User: The target is a DUF6883 domain-containing protein from Rubrobacteraceae.

Target sequence: MSTPGNPKPLPPAGWFASGEIDRRKFDEYLLSPTHPEGKHKLRLWESIFGIGVGNGARLEQLIRNQVGGGVVSERAPREDTRRFGVLIEDFEGPSGRGPVLTAWASDHGDYRELKPRLVTALPVVK

Starting binder sequence: YYSKEQLLRVSDWTEEDYGELLKYFEKVESGEITPSFYEDNNEDDTKEFLENMKKLLELVKSL

Backbone model:
């Protein structure tokens, strides 16, 4: 039950713009043509937005620049980890625009650090 | 919304591709493979990805 004067509000979207993004997640997973799962996400990134192999720095910049305008939702937690989706409804890429869902986690066990970390990013069908 | 032009760029995404993705996740679930950079897997994340790809496949087929 929420307490009076202290509900459990969603974090503002701007909090995610300063989140932790591991560059290897792009280069070795999301934009990797050899990762068995990631290659299917690369196909979407490249075909829809023109973001392909070697563009990890660019994708990071585009997410950071645009996630602050997104719609935040909280997802089911995992143990001590809070999980969030931030939907960028009109993500602007080099070759196109459309909705992108970013998934984020905040480790509850690291009480002194409140920065979220990027889990994945996916062009989505609404 | 994706434009028709954007959907045409992914129109080579087929039921065969979707089927191979399903087989991949079956192997992950059974423990046969453990991919590198595998996220903390939540069944909801996997379902969401598969549902997204199925919706995209159906939109592409309707072009």
């Amino acid at each position: 039950m929420s307490t009076p004067g202290n509900p459990k509000p969603l974090p503002p979207a701007g909090w995610f713009a300063s989140g932790e993004i591991d560059r290897r997640k792009f280069d070795e997973y999301l934009l990797s043509p050899t990762h068995p799962e990631g290659k299917h996400k690369l196909r979407l990134w490249e075909s829809i937005f023109g973001i392909g192999v070697g563009n990890g720095a660019r994708l990071e910049q585009l997410i950071r620049n645009q996630v602050g305008g997104g719609v935040v939702s909280e997802r089911a937690p995992r143990e001590d980890t809070r999980r969030f989706g931030v939907l960028i409804e009109d993500f602007e890429g080099p070759s196109g625009r459309g909705p992108v869902l970013t998934a984020w986690a905040s480790d509850h066990g690291d009480y002194r650090e409140l920065k979220p970390r990027l889990v994945t990013a996916l062009p989505v069908v609404k | 919304y994706y434009s028709k032009e954007q959907l045409l760029r992914v129109s080579d995404w087929t039921e065969e591709d979707y089927g191979e993705l399903l087989k991949y996740f079956e192997k992950v679930e059974s423990g046969e493979i453990t991919p590198s950079f595998y996220e903390d897997n939540n069944e909801d994340d996997t379902k969401e990805f598969l549902e997204n790809m199925k919706k995209l496949l159906e939109l592409v087929k309707s072009l």

Expert: All structures and binding outcomes discussed here come from computation, not from measurement.

User: The first variant mutates the binder with L21F, F25Y and L56F. In the first helix, L21 touches target H40 and F25 touches target E37; in the second, L56 meets target V125. What happens?

Expert: It comes out far ahead in the prediction and becomes the parent sequence. F21 reaches target E37 as well as H40, F56 spreads across target L44, I48 and P123 to V125, and Y25 has no lasting contact. Binder W13 moves from target H40 to L44 and S47. More buried surface may help, though no single mutation can be credited.

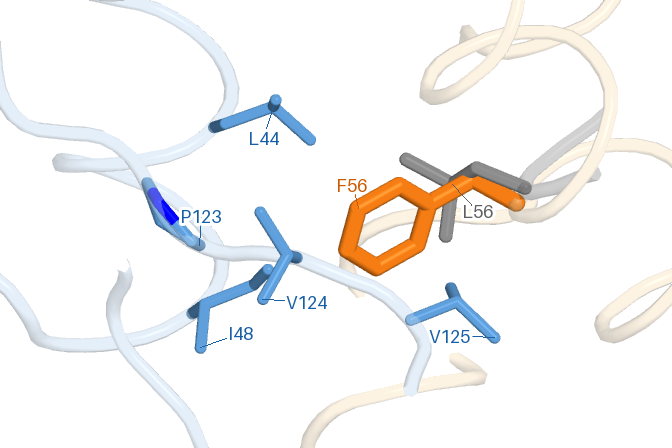
L56F beside target L44, I48 and P123 to V125, with the old side chain gray, the new one orange and target residues blue. Here and below, any dashes link polar atoms that lie close in one sampled model; the description keeps to bonds found in a majority of the models.

User: What about Y2M, W13L, D44K and D45S? Y2 lies against target I48, G98, P99 and V124, with backbone hydrogen bonds, and W13 against target R43, L44 and S47. D44 grazes target R83, and D45 pairs with target R75.

Expert: This is expected to be a much weaker binder, and it has no reliable pose. Losing aromatic anchors while putting a positive charge near target arginines could explain that.

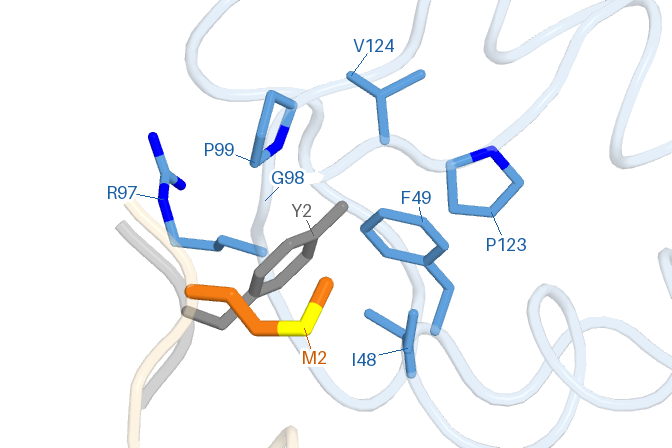
Y2M near target I48, P99 and V124.

User: Next are W13I, F21L, N41I and N42T. W13 hydrogen-bonds to target S47, and F21 covers target E37 and H40. In the central loop, N41 bonds to target K25 and R78, while N42 brushes target R78 and R83.

Expert: The variant falls behind in the prediction. I13 loses target S47, and L21 loses target E37. I41 trades its hydrogen bonds for contact with target Y29 and V119, and T42 rests on target R78. The added packing probably cannot replace the lost rings and polar bonds.

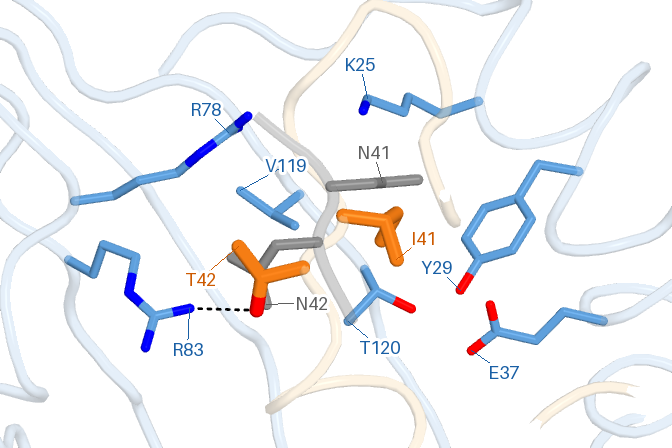
N41I and N42T near target K25, Y29, R78 and V119.

User: And Y2L, D40W and F49M? Y2 grips the target around P99 and V124, D40 touches target A105 and pairs with R117, and F49 sits among target H40, K41, L44 and L122.

Expert: A weaker binder is expected. L2 keeps only target I48 and P99, M49 keeps only target H40 and K41, and W40 merely skims the surface, with no salt bridge. The aromatic rings at 2 and 49 seem to fill their sites better than these replacements.

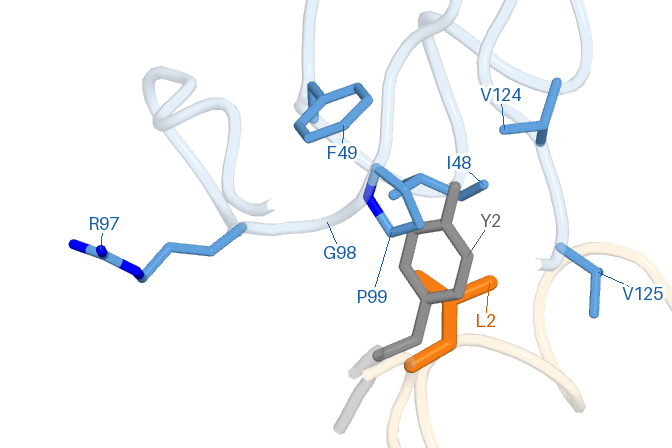
Y2L near target I48, P99 and V124.

User: How do Y24W, F37L, F56D and L59P fare? Y24 touches target P36 and bonds to E37, and F37 meets target Y29 and E37. F56 covers the target's nonpolar patch around I48 and V125, and L59 touches target V125.

Expert: They come out far behind in the prediction, without a dependable pose. A charge against nonpolar surface and a proline inside a helix are both plausible causes.

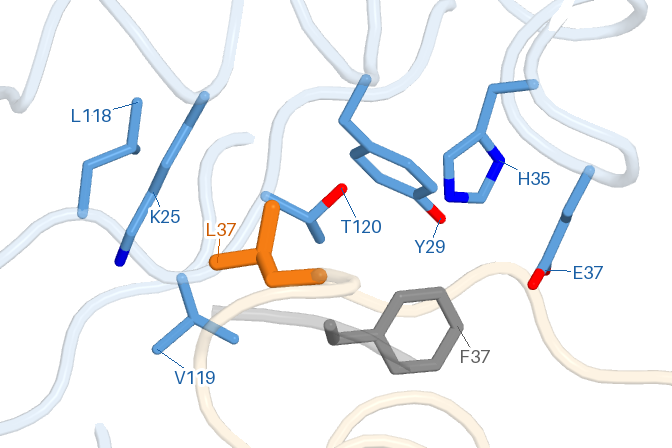
F37L near target Y29 and E37.

User: Consider F21L, Y38G and L59F. F21 lies on target E37 and H40, Y38 bonds to target E28, and L59 contacts target V125.

Expert: The prediction puts this far behind the parent sequence. L21 still reaches both partners, but G38 and F59 make no stable contact. Binder W13 and D17 also lose their bonds to target S47 and H40. Glycine may loosen the loop, and a ring may fit poorly at 59.

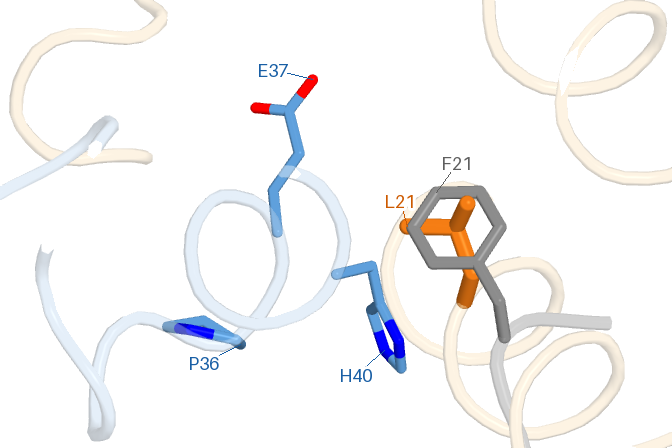
F21L beside target P36, E37 and H40.

User: What of Y24R and K55V? Y24 rests on target P36 and E37, hydrogen-bonding to the latter, and K55 lies along target V125.

Expert: The expected result is a far weaker binder, with no trustworthy pose. Arginine could in principle pair with target E37, but the ring's fit may matter more. Valine also tends to destabilize helices.

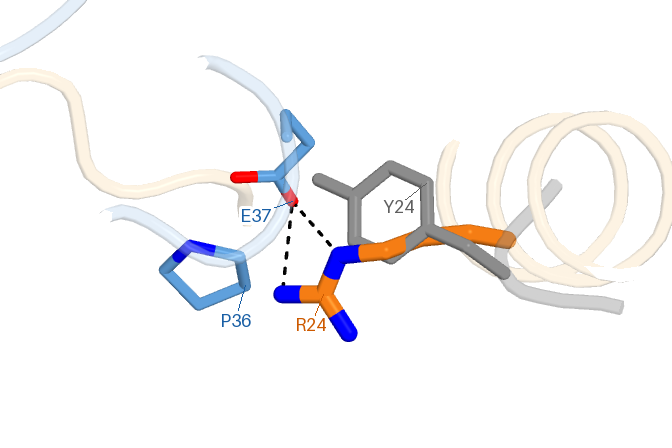
Y24R near target P36 and E37.

User: Now take Y2F, R9L, D45T and E48R. Y2 bonds to the target backbone at P99 and V124, and R9 does so at S47, I48 and S95. D45 and E48 both pair with target R75.

Expert: This lands far behind in the prediction, and its placement is uncertain. F2 lacks the hydroxyl, L9 has no side-chain hydrogen-bond donor, and R48 could repel target R75. Any of these might contribute.

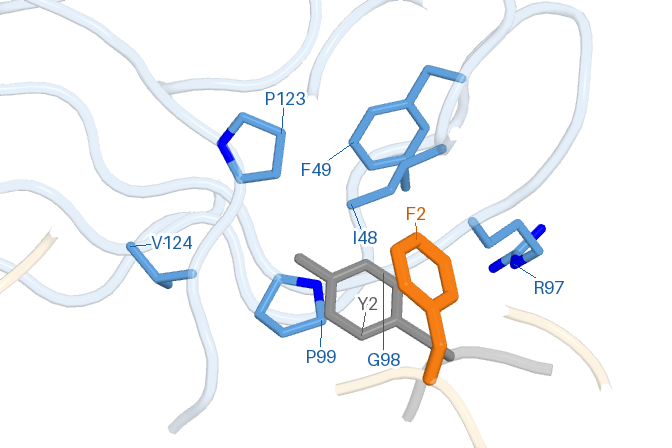
Y2F near target P99 and V124, with the variant overlaid on the parent sequence's pose.

User: How about D40Y, E43N and D44A? D40 pairs with target R117 and touches A105, E43 has no regular partner, and D44 is just within reach of target R83.

Expert: Much weaker binding is expected, and no convincing pose emerges. Removing this cluster of acids probably suits the arginine-rich target surface poorly, and tyrosine may crowd the loop.

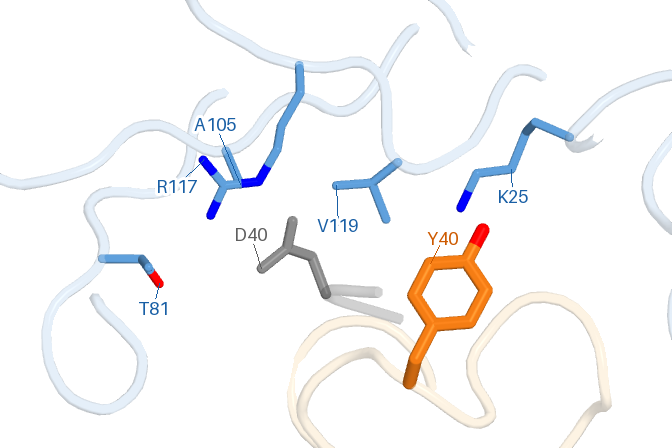
D40Y near target A105, R117 and V119, with the variant overlaid on the parent sequence's pose.

User: What do Y1R and F56L do? Y1 only brushes target R97, G98 and P99, while F56 spans target L44, I48 and P123 to V125.

Expert: The pair comes out ahead in the prediction, giving a new parent sequence. R1 remains peripheral, and L56 touches only target V125. Binder Y2 gains target F49, and binder D40 gains target V119. These contacts do not readily explain the improvement, but the ring at 56 appears dispensable.

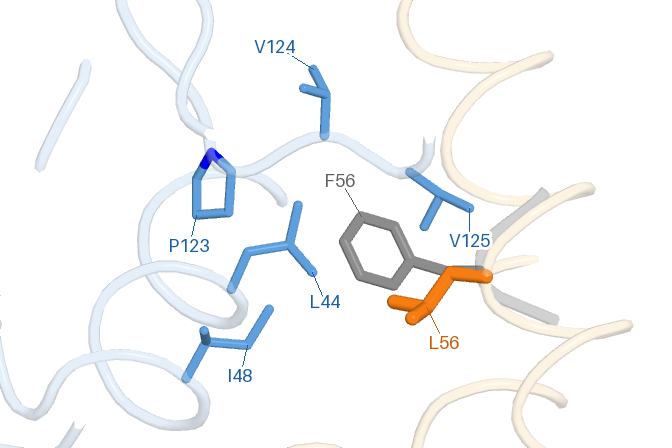
F56L beside target L44, I48 and P123 to V125.

User: Next come T14I, Y38P, E39P and N42T. T14 has no consistent contact, and Y38 now meets target D22, R24 and K25. E39 pairs with target R117 and bonds through its backbone to K25, and N42 grazes target R78 and R83.

Expert: This is expected to be a stronger binder, and it becomes the parent sequence. P38 lies against target Y29, P39 keeps the backbone bond but not the salt bridge, and T42 settles on target R78. I14 still has no partner. The prolines may stiffen the loop in a useful shape.

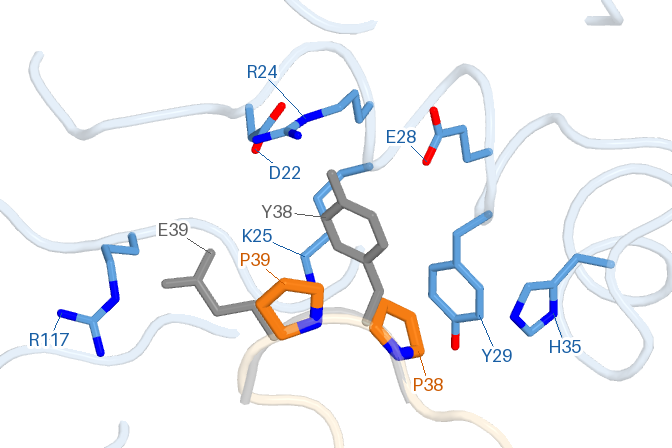
Y38P and E39P near target K25, Y29 and R117.

User: And R1Y, R9Y and F37D? R1 skims the target near P99, R9 bonds to the target backbone at S47, I48 and S95, and F37 lightly touches target E37.

Expert: They finish far behind in the prediction. Y9 leans on target S47 without those bonds, Y1 stays marginal, and D37 grazes target H35. Binder N41 loses its bonds to target K25 and Y29. The missing hydrogen bonds are a likely cost.

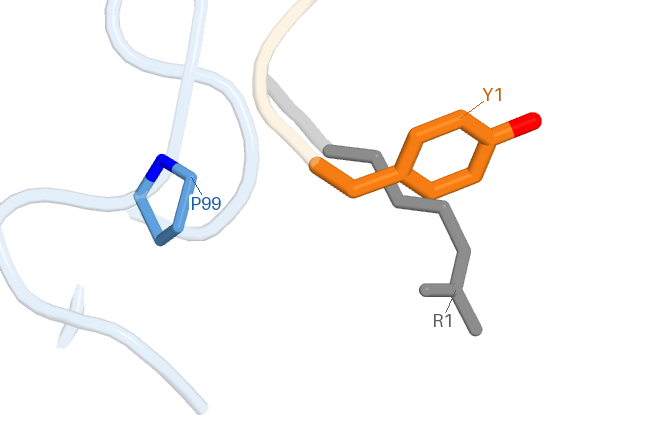
R1Y near target P99.

User: What about D44S and E48D? D44 now forms a salt bridge with target R83, and E48 with target R75.

Expert: The prediction is about level, so the parent sequence stays. D48 preserves its salt bridge, while S44 only brushes target R75. The pairing with target R83 seems expendable here.

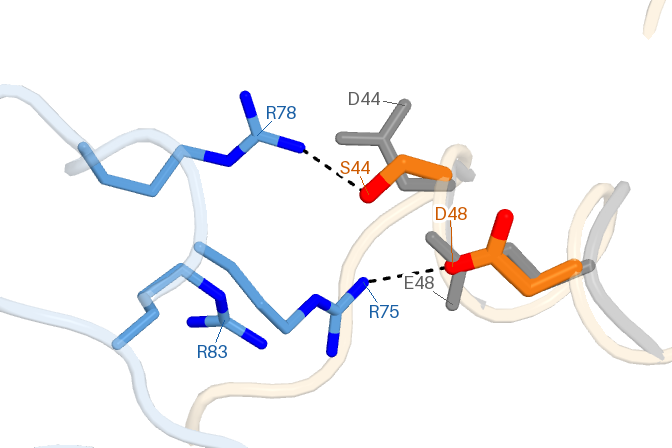
D44S and E48D near target R75, R78 and R83.

User: Consider R1L, D40A, E48Q and L59I. R1 hovers near target P99, D40 and E48 pair with target R117 and R75 respectively, and L59 touches target V125.

Expert: Expected binding is roughly unchanged, and the parent sequence is kept. A40 and Q48 give up their salt bridges, I59 holds target V125, and L1 stays peripheral. Binder F37 gains contact with target Y29 and E37, which may compensate.

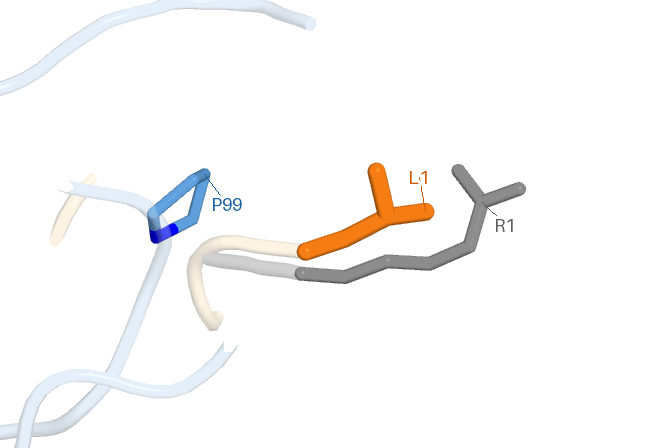
R1L near target P99.

User: How do D17N, T42V, D44E and F49W compare? D17 bonds to target H40 and pairs with R43, T42 touches target R78, and D44 pairs with target R83. F49 nestles among target H40, K41, L44 and L122.

Expert: The variant drops far behind in the prediction, and the pose moves. E44 keeps its salt bridge, N17 loses its own, and V42 leaves target R78. W49 exchanges target H40 for P123. The larger ring may displace the binder, whose V10 and W13 also lose interactions.

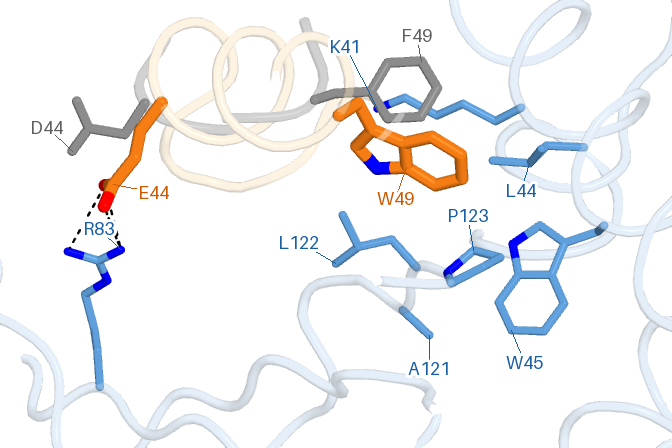
F49W and D44E near target K41, L44, R83, L122 and P123.

User: What about R1M, V10A, N52D and L56F? R1 brushes the target around P99, V10 touches target I48, N52 bonds to the target backbone at P123 and V125, and L56 meets target V125.

Expert: It roughly ties with the parent sequence in the prediction and is not carried forward. D52 loses the backbone bonds and touches target L122, A10 loses target I48, and M1 remains marginal. F56 again covers the wider nonpolar patch, perhaps offsetting those losses.

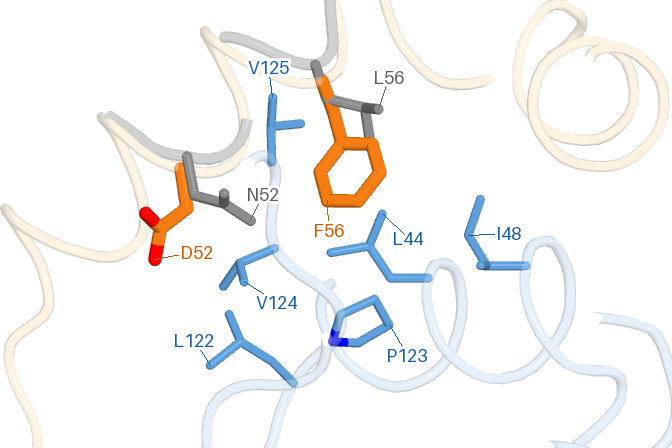
L56F and N52D near target L44, I48 and L122 to V125.

User: And R1Y, R9Q and V10L? R1 is loosely near target P99, R9 bonds to the target backbone at S47, I48 and S95, and V10 rests on target I48.

Expert: This one is expected to bind more weakly. L10 keeps target I48 and Y1 makes little contact, while Q9 only grazes target S47. Glutamine may be too short to reproduce arginine's bonds.

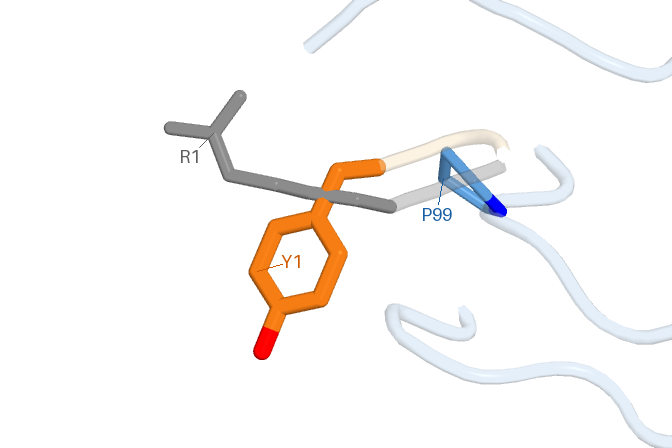
R1Y beside target P99.

User: What happens with R1Y and T46I? R1 skims target R97 to P99, and T46 hydrogen-bonds to target E37.

Expert: The pair comes out behind in the prediction. I46 touches target E37 but cannot hydrogen-bond to it, and binder P39 and N41 lose their bonds to target K25. The missing hydroxyl may matter, though Y1, still peripheral, could share the cost.

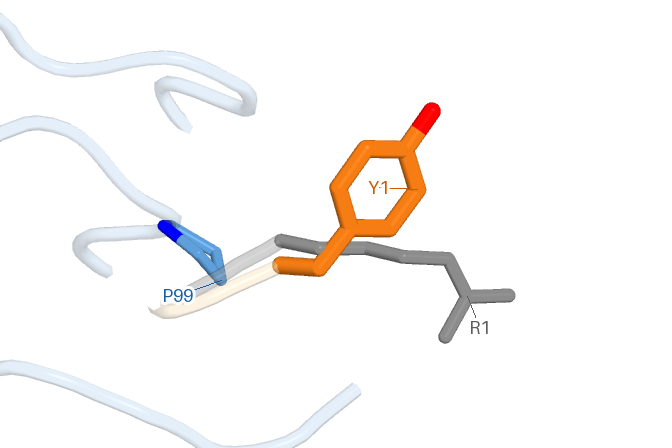
R1Y next to target P99.

User: Which design is best overall, and what does this target want from a binder?

Expert: The best carries Y1R, T14I, L21F, F25Y, Y38P, E39P and N42T. It comes out far ahead of the start in the prediction, with a confidently modelled interface.

Final binder sequence: RYSKEQLLRVSDWIEEDYGEFLKYYEKVESGEITPSFPPDNTEDDTKEFLENMKKLLELVKSL

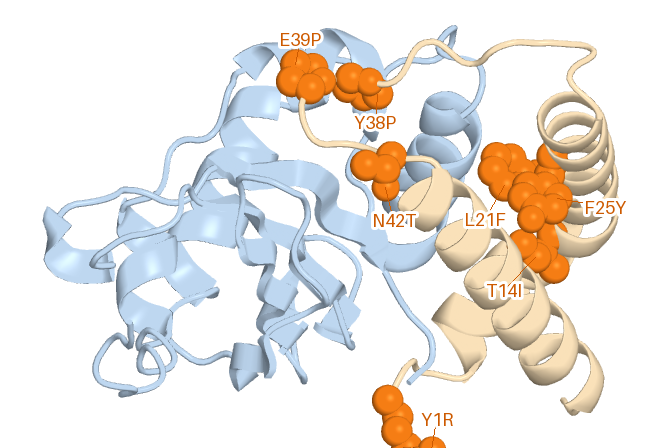
The final complex, with the target pale blue, the binder pale orange and side chains that differ from the start as orange spheres.

Because mutations come in groups, each position's role is an inference. The predictions favor aromatic binder residues: Y2 by target P99 and V124, W13 by target L44 and S47, F21 and Y24 around target E37, and F49 between target H40 and L122. They also favor polar groups, with R9 reaching the target backbone, D17 pairing with target R43, N41 bonding to target K25 and Y29, and T46 bonding to target E37.

Prolines suit binder positions 38 and 39, and nonpolar side chains at 56 and 59 suit target V125. Acids at binder 40, 44 and 48 complement target arginines, though small or neutral replacements are sometimes tolerated. The predictions argue against positive charges facing those arginines, large rings at 40, tryptophan at 49, tyrosine at 1, glycine at 38, and either aspartate at 56 or proline at 59.